# Reshaping a nanobody interface against a TubC docking domain protein

The target was a TubC N-terminal docking domain-containing protein from Bacillaceae.

Target sequence: MICSILRQVEQYGSVLSKEGDRLKVENPGALPDLLKQQIRLHKPKLLEYFSLEEQARNSGWLVYPYGECFEKHVALYSYVFIFAEQNDTYTVWRGTWHDNSHPSKEKIIVEMVDLKTALQRAENYVKWFQK

Starting nanobody, numbered sequentially along the chain: QVQLQESGGGLVQAGGSLRLSCAASGRTSRIYYYGWFRQAPGKEREFVATIFRFSGFTYYTDSVKGRFTISRDNAKNTVYLQMNSLKPDDTAVYYCAAFSRRTTDPSDADEVDYWGQGTQVTVSS

In silico complex, binder last:
């Protein structure tokens, strides 16, 4: 839902963002009424998403378009990812690559959790991994 | 539903270069790897190169290392294969491939979820 809404907004040449505790839509006349209704319906989740996205960026995460992936480089050959799933859940995954190829090691840290939990679990894992 | 469309194939002299493109459309948010495979006449389809869509980690079959470069432009949903120092043995139909699982062997053709139609590359001596 979150990724889909953000992608659709961009497809119509608009921008959705957070301003305080409100959603801001640039050029709202460009959006179909159905998309505007989806934004209003999911306002609390969208506000939470933007707050968590900002926290992630401030903590050194690279955030991919539409929130589909959050990435952190944690060691010479290791990255931690937070992947968006279909149902507004996220999976935290660590990949380790030698020889610039497929993951030579991987670990699923947590699956199918909300973004707040995913970020907490990812940050806890990074702390442990880098100690 | 993901659709893959290759372009850039053709006839080239040995030692020459070609750049293949593959435009992906549909539900591309679920793609974790893109790849290129090739099939020469009378041979089985073989792995050439893969790229992880996010970090951009790449893997190549030995016979193309140093000559071919796979790359992607996530904003355009496009993957490329830059082929340099082409040899007659590189003559084949080249297929774009996409994988929708992050825990897979992207060099295994049996794990490919989506195939392109293919583009012919012919390298003359």
């Amino acid at each position: 839902m979150i990724c889909s809404i953000l992608r659709q907004v961009e497809q119509y040449g608009s921008v959705l963002s957070k301003e305080g505790d409100r959603l801001k839509v640039e050029n709202p006349g460009a959006l179909p009424d159905l998309l505007k209704q989806q934004i209003r319906l999911h306002k609390p989740k969208l506000l939470e998403y933007f707050s968590l996205e900002e926290q992630a960026r401030n903590s050194g995460w690279l955030v991919y378009p539409y929130g589909e992936c959050f990435e952190k480089h944690v060691a010479l050959y290791s990255y931690v990812f937070i992947f968006a799933e279909q149902n507004d859940t996220y999976t935290v995954w660590r990949g380790t690559w030698h020889d610039n190829s497929h993951p030579s090691k991987e670990k699923i840290i947590v699956e199918m959790v909300d973004l707040k939990t995913a970020l907490q679990r990812a940050e806890n894992y990074v702390k442990w991994f880098q100690k | 539903q993901v659709q893959l469309q290759e372009s850039g194939g053709g006839l080239v002299q040995a030692g020459g270069s070609l750049r293949l493109s593959c435009a992906a459309s549909g539900r591309t948010s679920r793609i974790y790897y893109y790849g290129w495979f090739r099939q020469a006449p009378g041979k089985e389809r073989e792995f050439v190169a893969t790229i992880f869509r996010f970090s951009g980690f790449t893997y190549y079959t030995d016979s193309v290392k140093g000559r071919f470069t796979i790359s992607r432009d996530n904003a355009k949903n496009t993957v490329y294969l830059q082929m340099n120092s082409l040899k007659p043995d590189d003559t084949a139909v080249y297929y774009c491939a996409a994988f929708s699982r992050r825990t897979t062997d992207p060099s295994d053709a049996d794990e490919v979820d989506y195939w392109g139609q293919g583009t012919q590359v012919t390298v003359s001596s």

All structures and outcomes here were computed rather than measured.

## The CDR2 loop and its neighbors

The first candidate, F52Q+F57R, gave a large predicted loss against the starting design. Binder F52 had rested against target F81, F83 and W97, and binder F57 also met W97. With both rings replaced by polar side chains, the nanobody could not be placed reliably, perhaps because this aromatic patch needs a nonpolar cover.

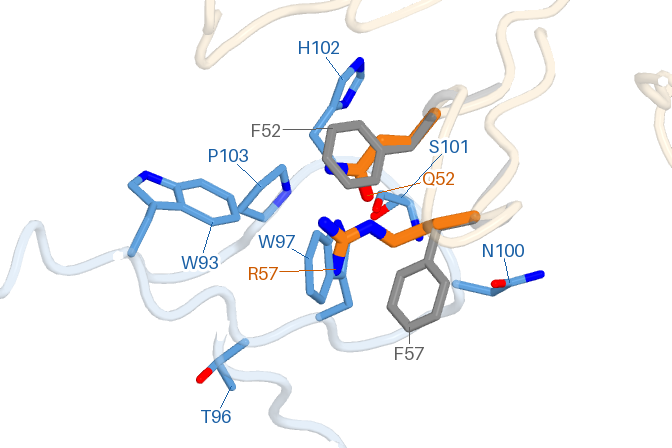
F52Q+F57R is overlaid on the earlier pose near target W93 and W97, with old side chains gray, new ones orange and target residues blue. These views use one predicted model apiece and draw its polar contacts as dashes; only those that persist from model to model count as bonds in the text.

S29N+F57R also made the modelled interaction far weaker. Binder S29 had only grazed target R7 and E68, so suspicion fell on the charged arginine replacing the ring beside W97. No dependable complex emerged to confirm that.

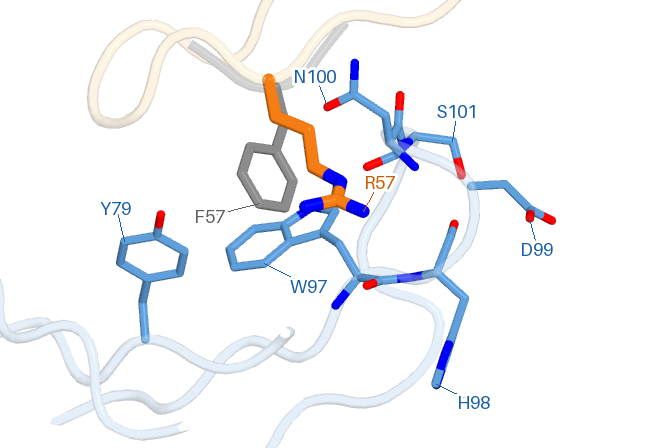
F57R is overlaid on the earlier pose beside target Y79, W97 and N100.

With R27H+F54L, predicted binding was sharply reduced, and the binding geometry became uncertain. Binder R27 had merely brushed target Q86, whereas F54 had nestled among target Y64, E68, C69 and F83. Leucine is hydrophobic too, but may lack the broad, flat face that this site takes.

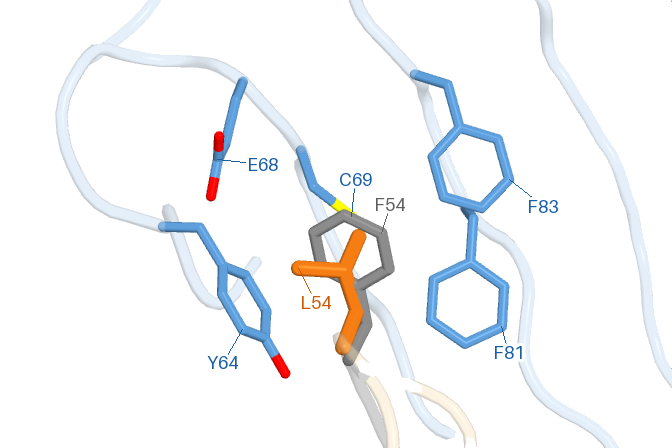
F54L is overlaid on the earlier pose among target Y64, E68, C69 and F83.

F52I+F57W was computed to be strongly unfavorable. Both binder positions had touched target W97, and both stayed hydrophobic, yet no convincing arrangement was found. Shape probably mattered here, although the smaller residue at 52 and the larger one at 57 could not be judged separately.

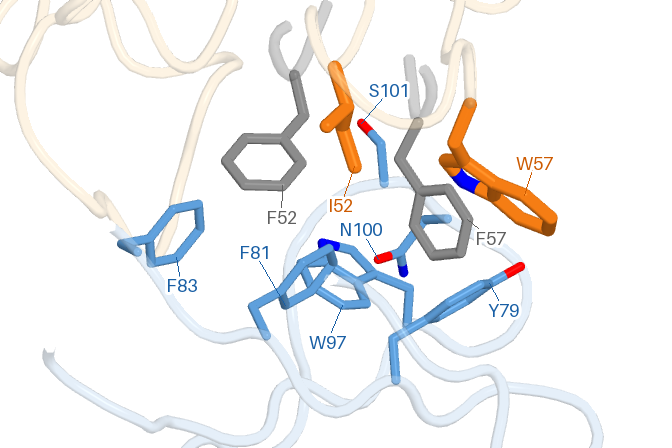
F52I+F57W is shown with target F81, F83 and W97.

F54Y+D110G brought a predicted gain and became the current lead. Binder Y54 kept the backbone hydrogen bond to target Y64 and the packing against Y64, C69 and F83, while trading contact with E68 for F81. Binder R30 stopped leaning on target Q86. Position 110, in CDR3, had no consistent contact before or after, making the tyrosine the likelier contributor, though it was not tested alone.

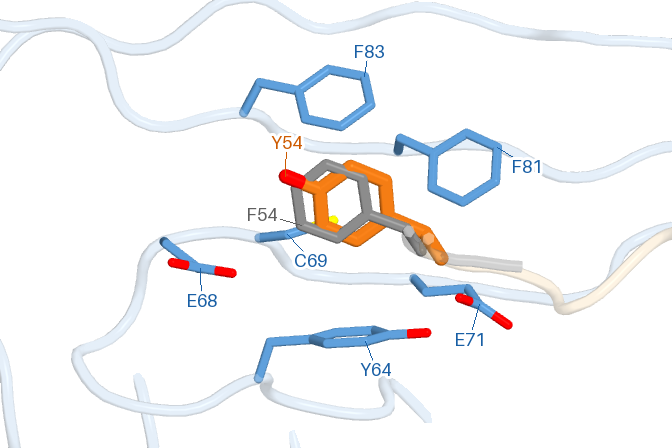
F54Y is shown among target Y64, C69, F81 and F83.

R53K+A109E left predicted binding about the same and was not kept. Lysine preserved the positive charge and the salt bridge to target E68, and binder Y54 gained a hydrogen bond to that same glutamate. Neither residue at binder position 109 engaged the target consistently.

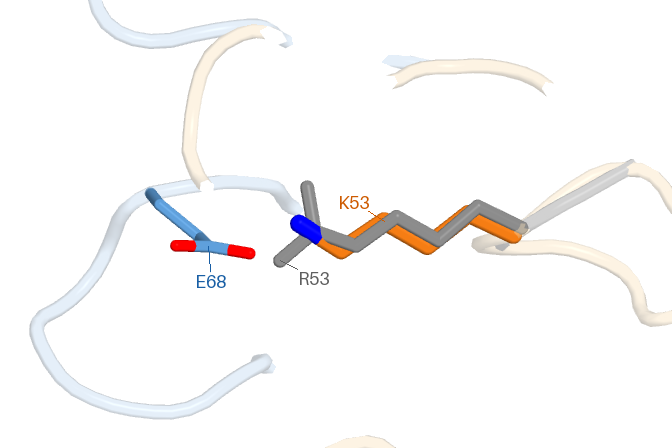
R53K is shown beside target E68.

## Around target F83 and W97

Y32F+F57I was expected to reduce affinity greatly. Binder Y32, in CDR1, had lain against target F83, and F57 against W97 and N100. One mutation removed a hydroxyl and the other a ring, and without a trustworthy model of the complex, the contacts could not say which mattered.

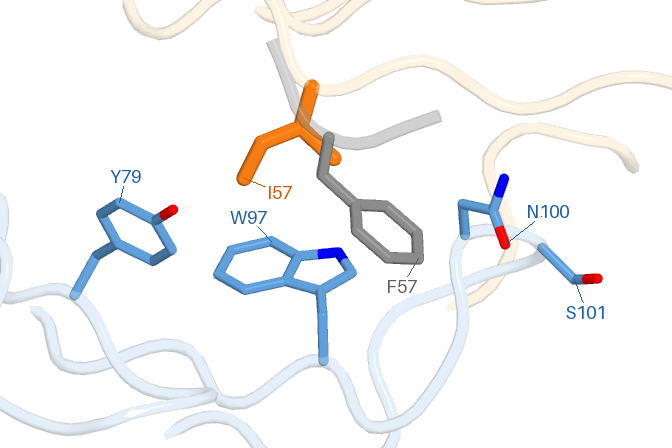
F57I is shown near target Y79, W97 and N100.

S55A+F57I strengthened the modelled interaction and was carried forward. Binder A55 still touched target Y79 and F81, and made backbone hydrogen bonds to Y64 as well as E71. I57 stayed on target W97 and exchanged N100 for Y79, a plausible partner for a nonpolar side chain. Meanwhile, binder Y54 gave up its backbone bond to Y64 and hydrogen-bonded to E68. Isoleucine was therefore acceptable at 57, suggesting that the previous candidate suffered from Y32F or from lacking A55.

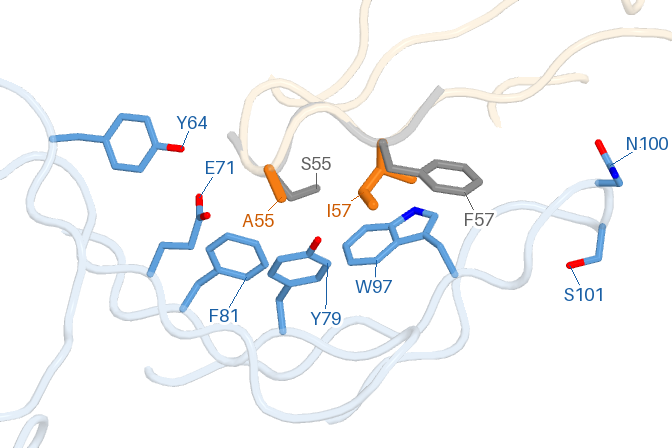
S55A+F57I is shown with target Y64, E71, Y79, F81 and W97.

For I57V+R102Y, predicted binding was essentially unchanged, so the current lead stood. Valine retained the contacts with target Y79 and W97. In CDR3, Y102 stayed against target F83, added W93 and replaced the salt bridge to E85 with a hydrogen bond, while binder T103 reached target I108. The added packing may have been offset by the lost charge pair or the smaller valine.

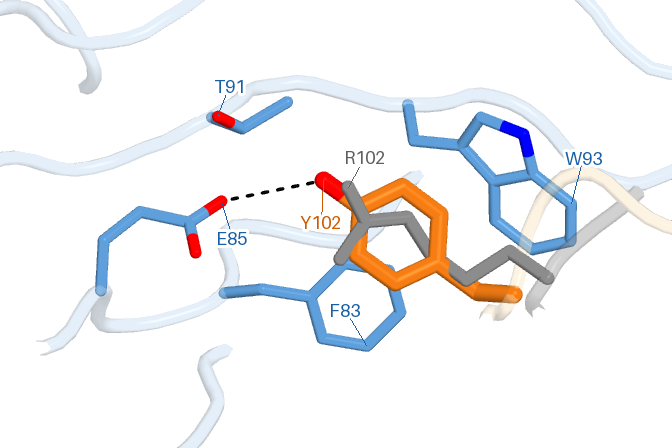
R102Y is shown with target F83, E85 and W93.

## The CDR2 turn and its flanks

A55R+Y59F produced a large predicted loss. Binder R55 formed a salt bridge with target E71, but lost both backbone hydrogen bonds and the contact with F81. F59 spread beyond target N100 and S101 to W97, H102 and P103, while binder T103 stopped packing against E106. The new contacts apparently could not make up for disturbing the close backbone fit at 55.

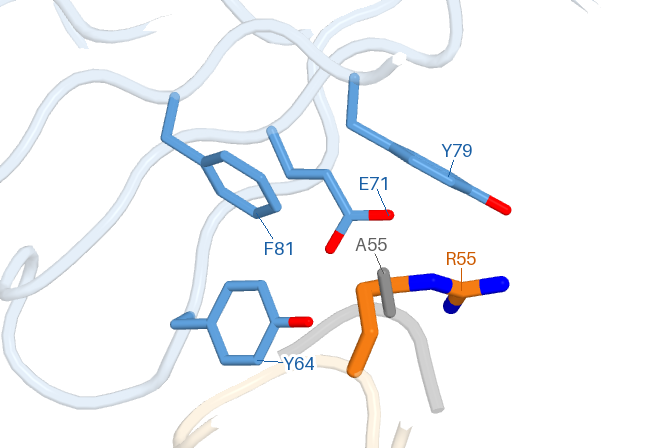
A55R is shown among target Y64, E71, Y79 and F81.

The modelled interaction with R53Q+A55T was far weaker, with no well-defined complex. Glutamine removed the charge that had paired with target E68. Threonine added a branched side chain where the binder closely approached Y64 and E71. Either lost attraction or crowding could have been responsible.

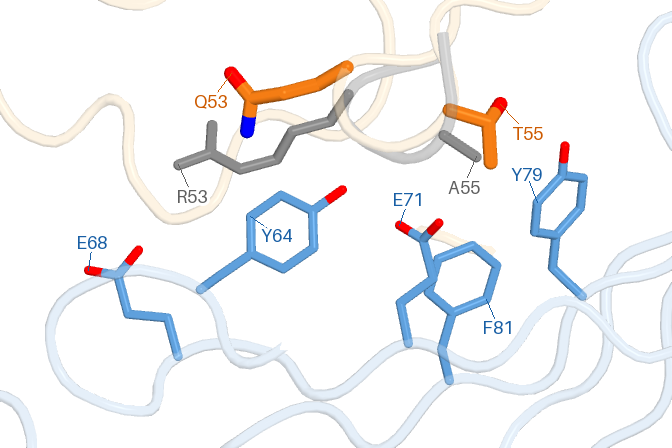
R53Q+A55T is shown with target Y64, E68 and E71.

F52W+Y54S was computed to be highly unfavorable, and the nanobody found no clear position. Binder F52 had fitted against target F81 and W97, where tryptophan may be too bulky. Serine at 54 was probably too short to replace a ring spanning target Y64, C69, F81 and F83.

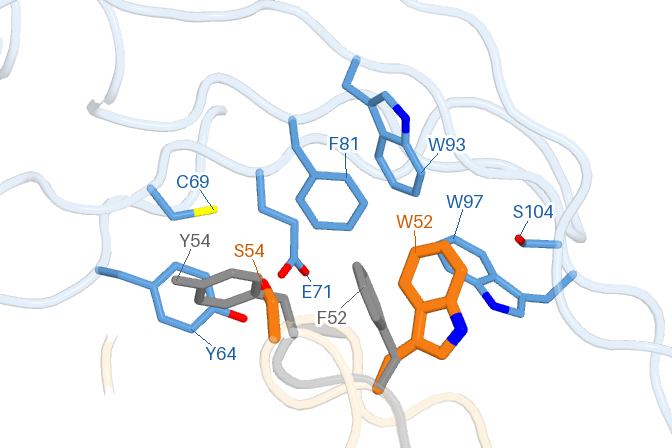
F52W+Y54S is overlaid on the earlier pose near target Y64, F81 and W97.

## CDR3 alongside CDR2

Y59H+R102Q reduced predicted binding. Binder H59 kept target N100 and S101 and added a hydrogen bond to the backbone of D99. Q102, however, lost hold of target F83 and E85, although binder R101 took over both contacts. Binder Y33 also lost a hydrogen bond to target W97, and T103 its packing on E106. These losses plausibly outweighed the new bond.

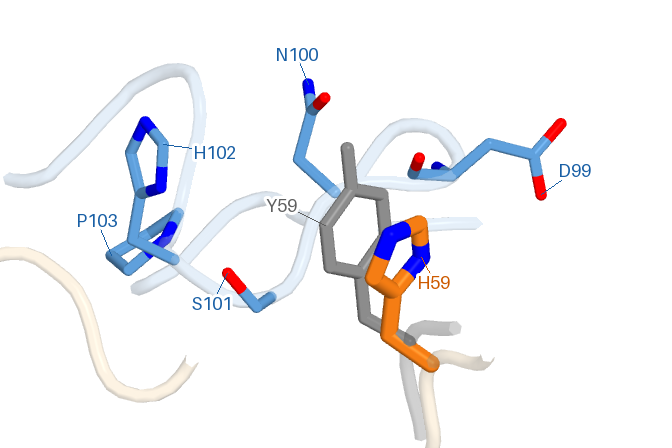
Y59H is shown beside target D99, N100 and S101.

Y54L+P106L was expected to cut affinity severely and gave no reliable placement. Binder P106 had no persistent target contact in the current lead, though proline may have helped shape CDR3. Leucine at 54 removed both the aromatic ring and the hydroxyl available to target E68, echoing the earlier F54L candidate.

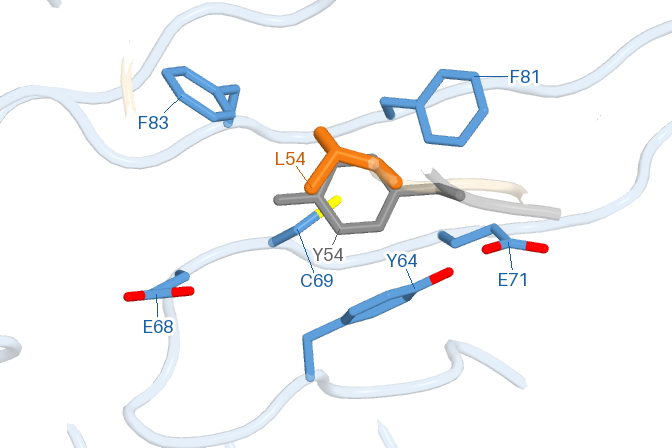
Y54L is shown among target Y64, E68, F81 and F83.

R102Y+T103S improved predicted binding and became the current lead. Binder Y102 gave up the salt bridge to target E85 but lay against both F83 and W93, aromatic partners well suited to its ring. S103 kept the hydrogen bond to target E106 without threonine's packing, and binder Y33 lost its bond to W97. Since R102Y had made little difference when paired with I57V, the accompanying mutation seemed to matter.

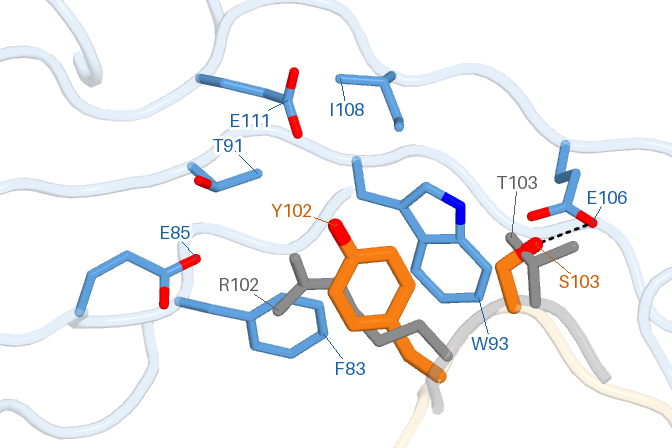
R102Y+T103S is shown with target F83, E85, W93 and E106.

A55F+Y102M led to a steep predicted loss, leaving the complex unresolved. Phenylalanine probably crowded alanine's place beside target Y79 and F81, consistent with the arginine and threonine candidates. Methionine also removed the binder's ring from target F83 and W93.

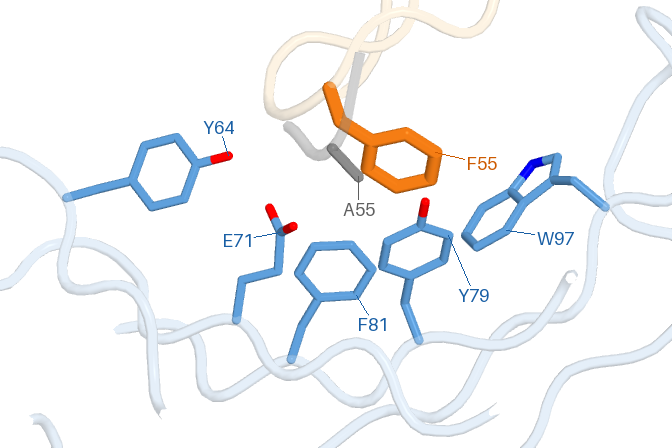
A55F is shown among target Y64, E71, Y79 and F81.

Y54E+Y102Q greatly weakened the modelled interaction, and no credible binding mode remained. Both binder rings had bordered target F83, and both gave way to flexible polar chains. Glutamate at 54 may also have been repelled by target E68.

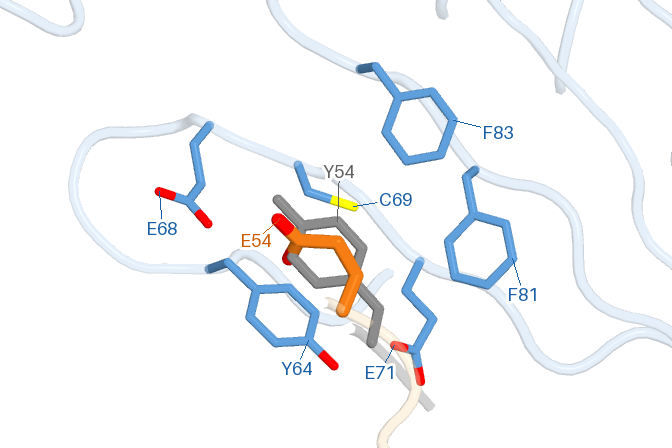
Y54E is overlaid on the earlier pose near target Y64, E68 and F83.

## The whole interface

The best design carried F54Y+S55A+F57I+R102Y+T103S+D110G, and its predicted binding was far stronger than that of the starting nanobody.

Final sequence: QVQLQESGGGLVQAGGSLRLSCAASGRTSRIYYYGWFRQAPGKEREFVATIFRYAGITYYTDSVKGRFTISRDNAKNTVYLQMNSLKPDDTAVYYCAAFSRYSTDPSDAGEVDYWGQGTQVTVSS

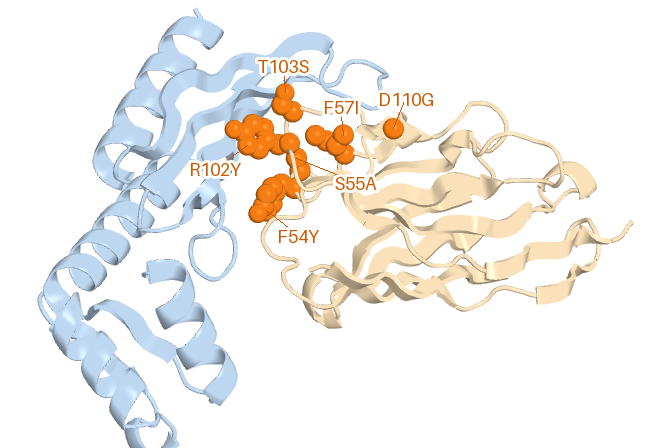
The final complex is shown with the target pale blue, the binder pale orange and the side chains that differ from the start as orange spheres.

The predictions favor a binder that covers the target's aromatic surface with a closely fitted CDR2. That means phenylalanine at 52 against target F81 and W97, an aromatic ring at 54 (preferably tyrosine), and a small residue such as alanine at 55, leaving room for backbone bonds to target Y64 and E71. Binder position 57 suits a moderately sized hydrophobic side chain, and 53 a positive charge facing target E68.

Around this core, the favored design sets binder Y32 against target F83, and Y59 along the target loop from D99 to S101. In CDR3, it places tyrosine at 102 against target F83 and W93, a small hydroxyl side chain at 103 toward E106, and D105 within hydrogen-bonding reach of target S101 and H102.

Because mutations came in pairs, these individual preferences remain inferences. Within that limit, the predictions argue against replacing binder F52, removing the ring at 54, adding bulk at 55, or putting arginine at 57 or glutamine at 102.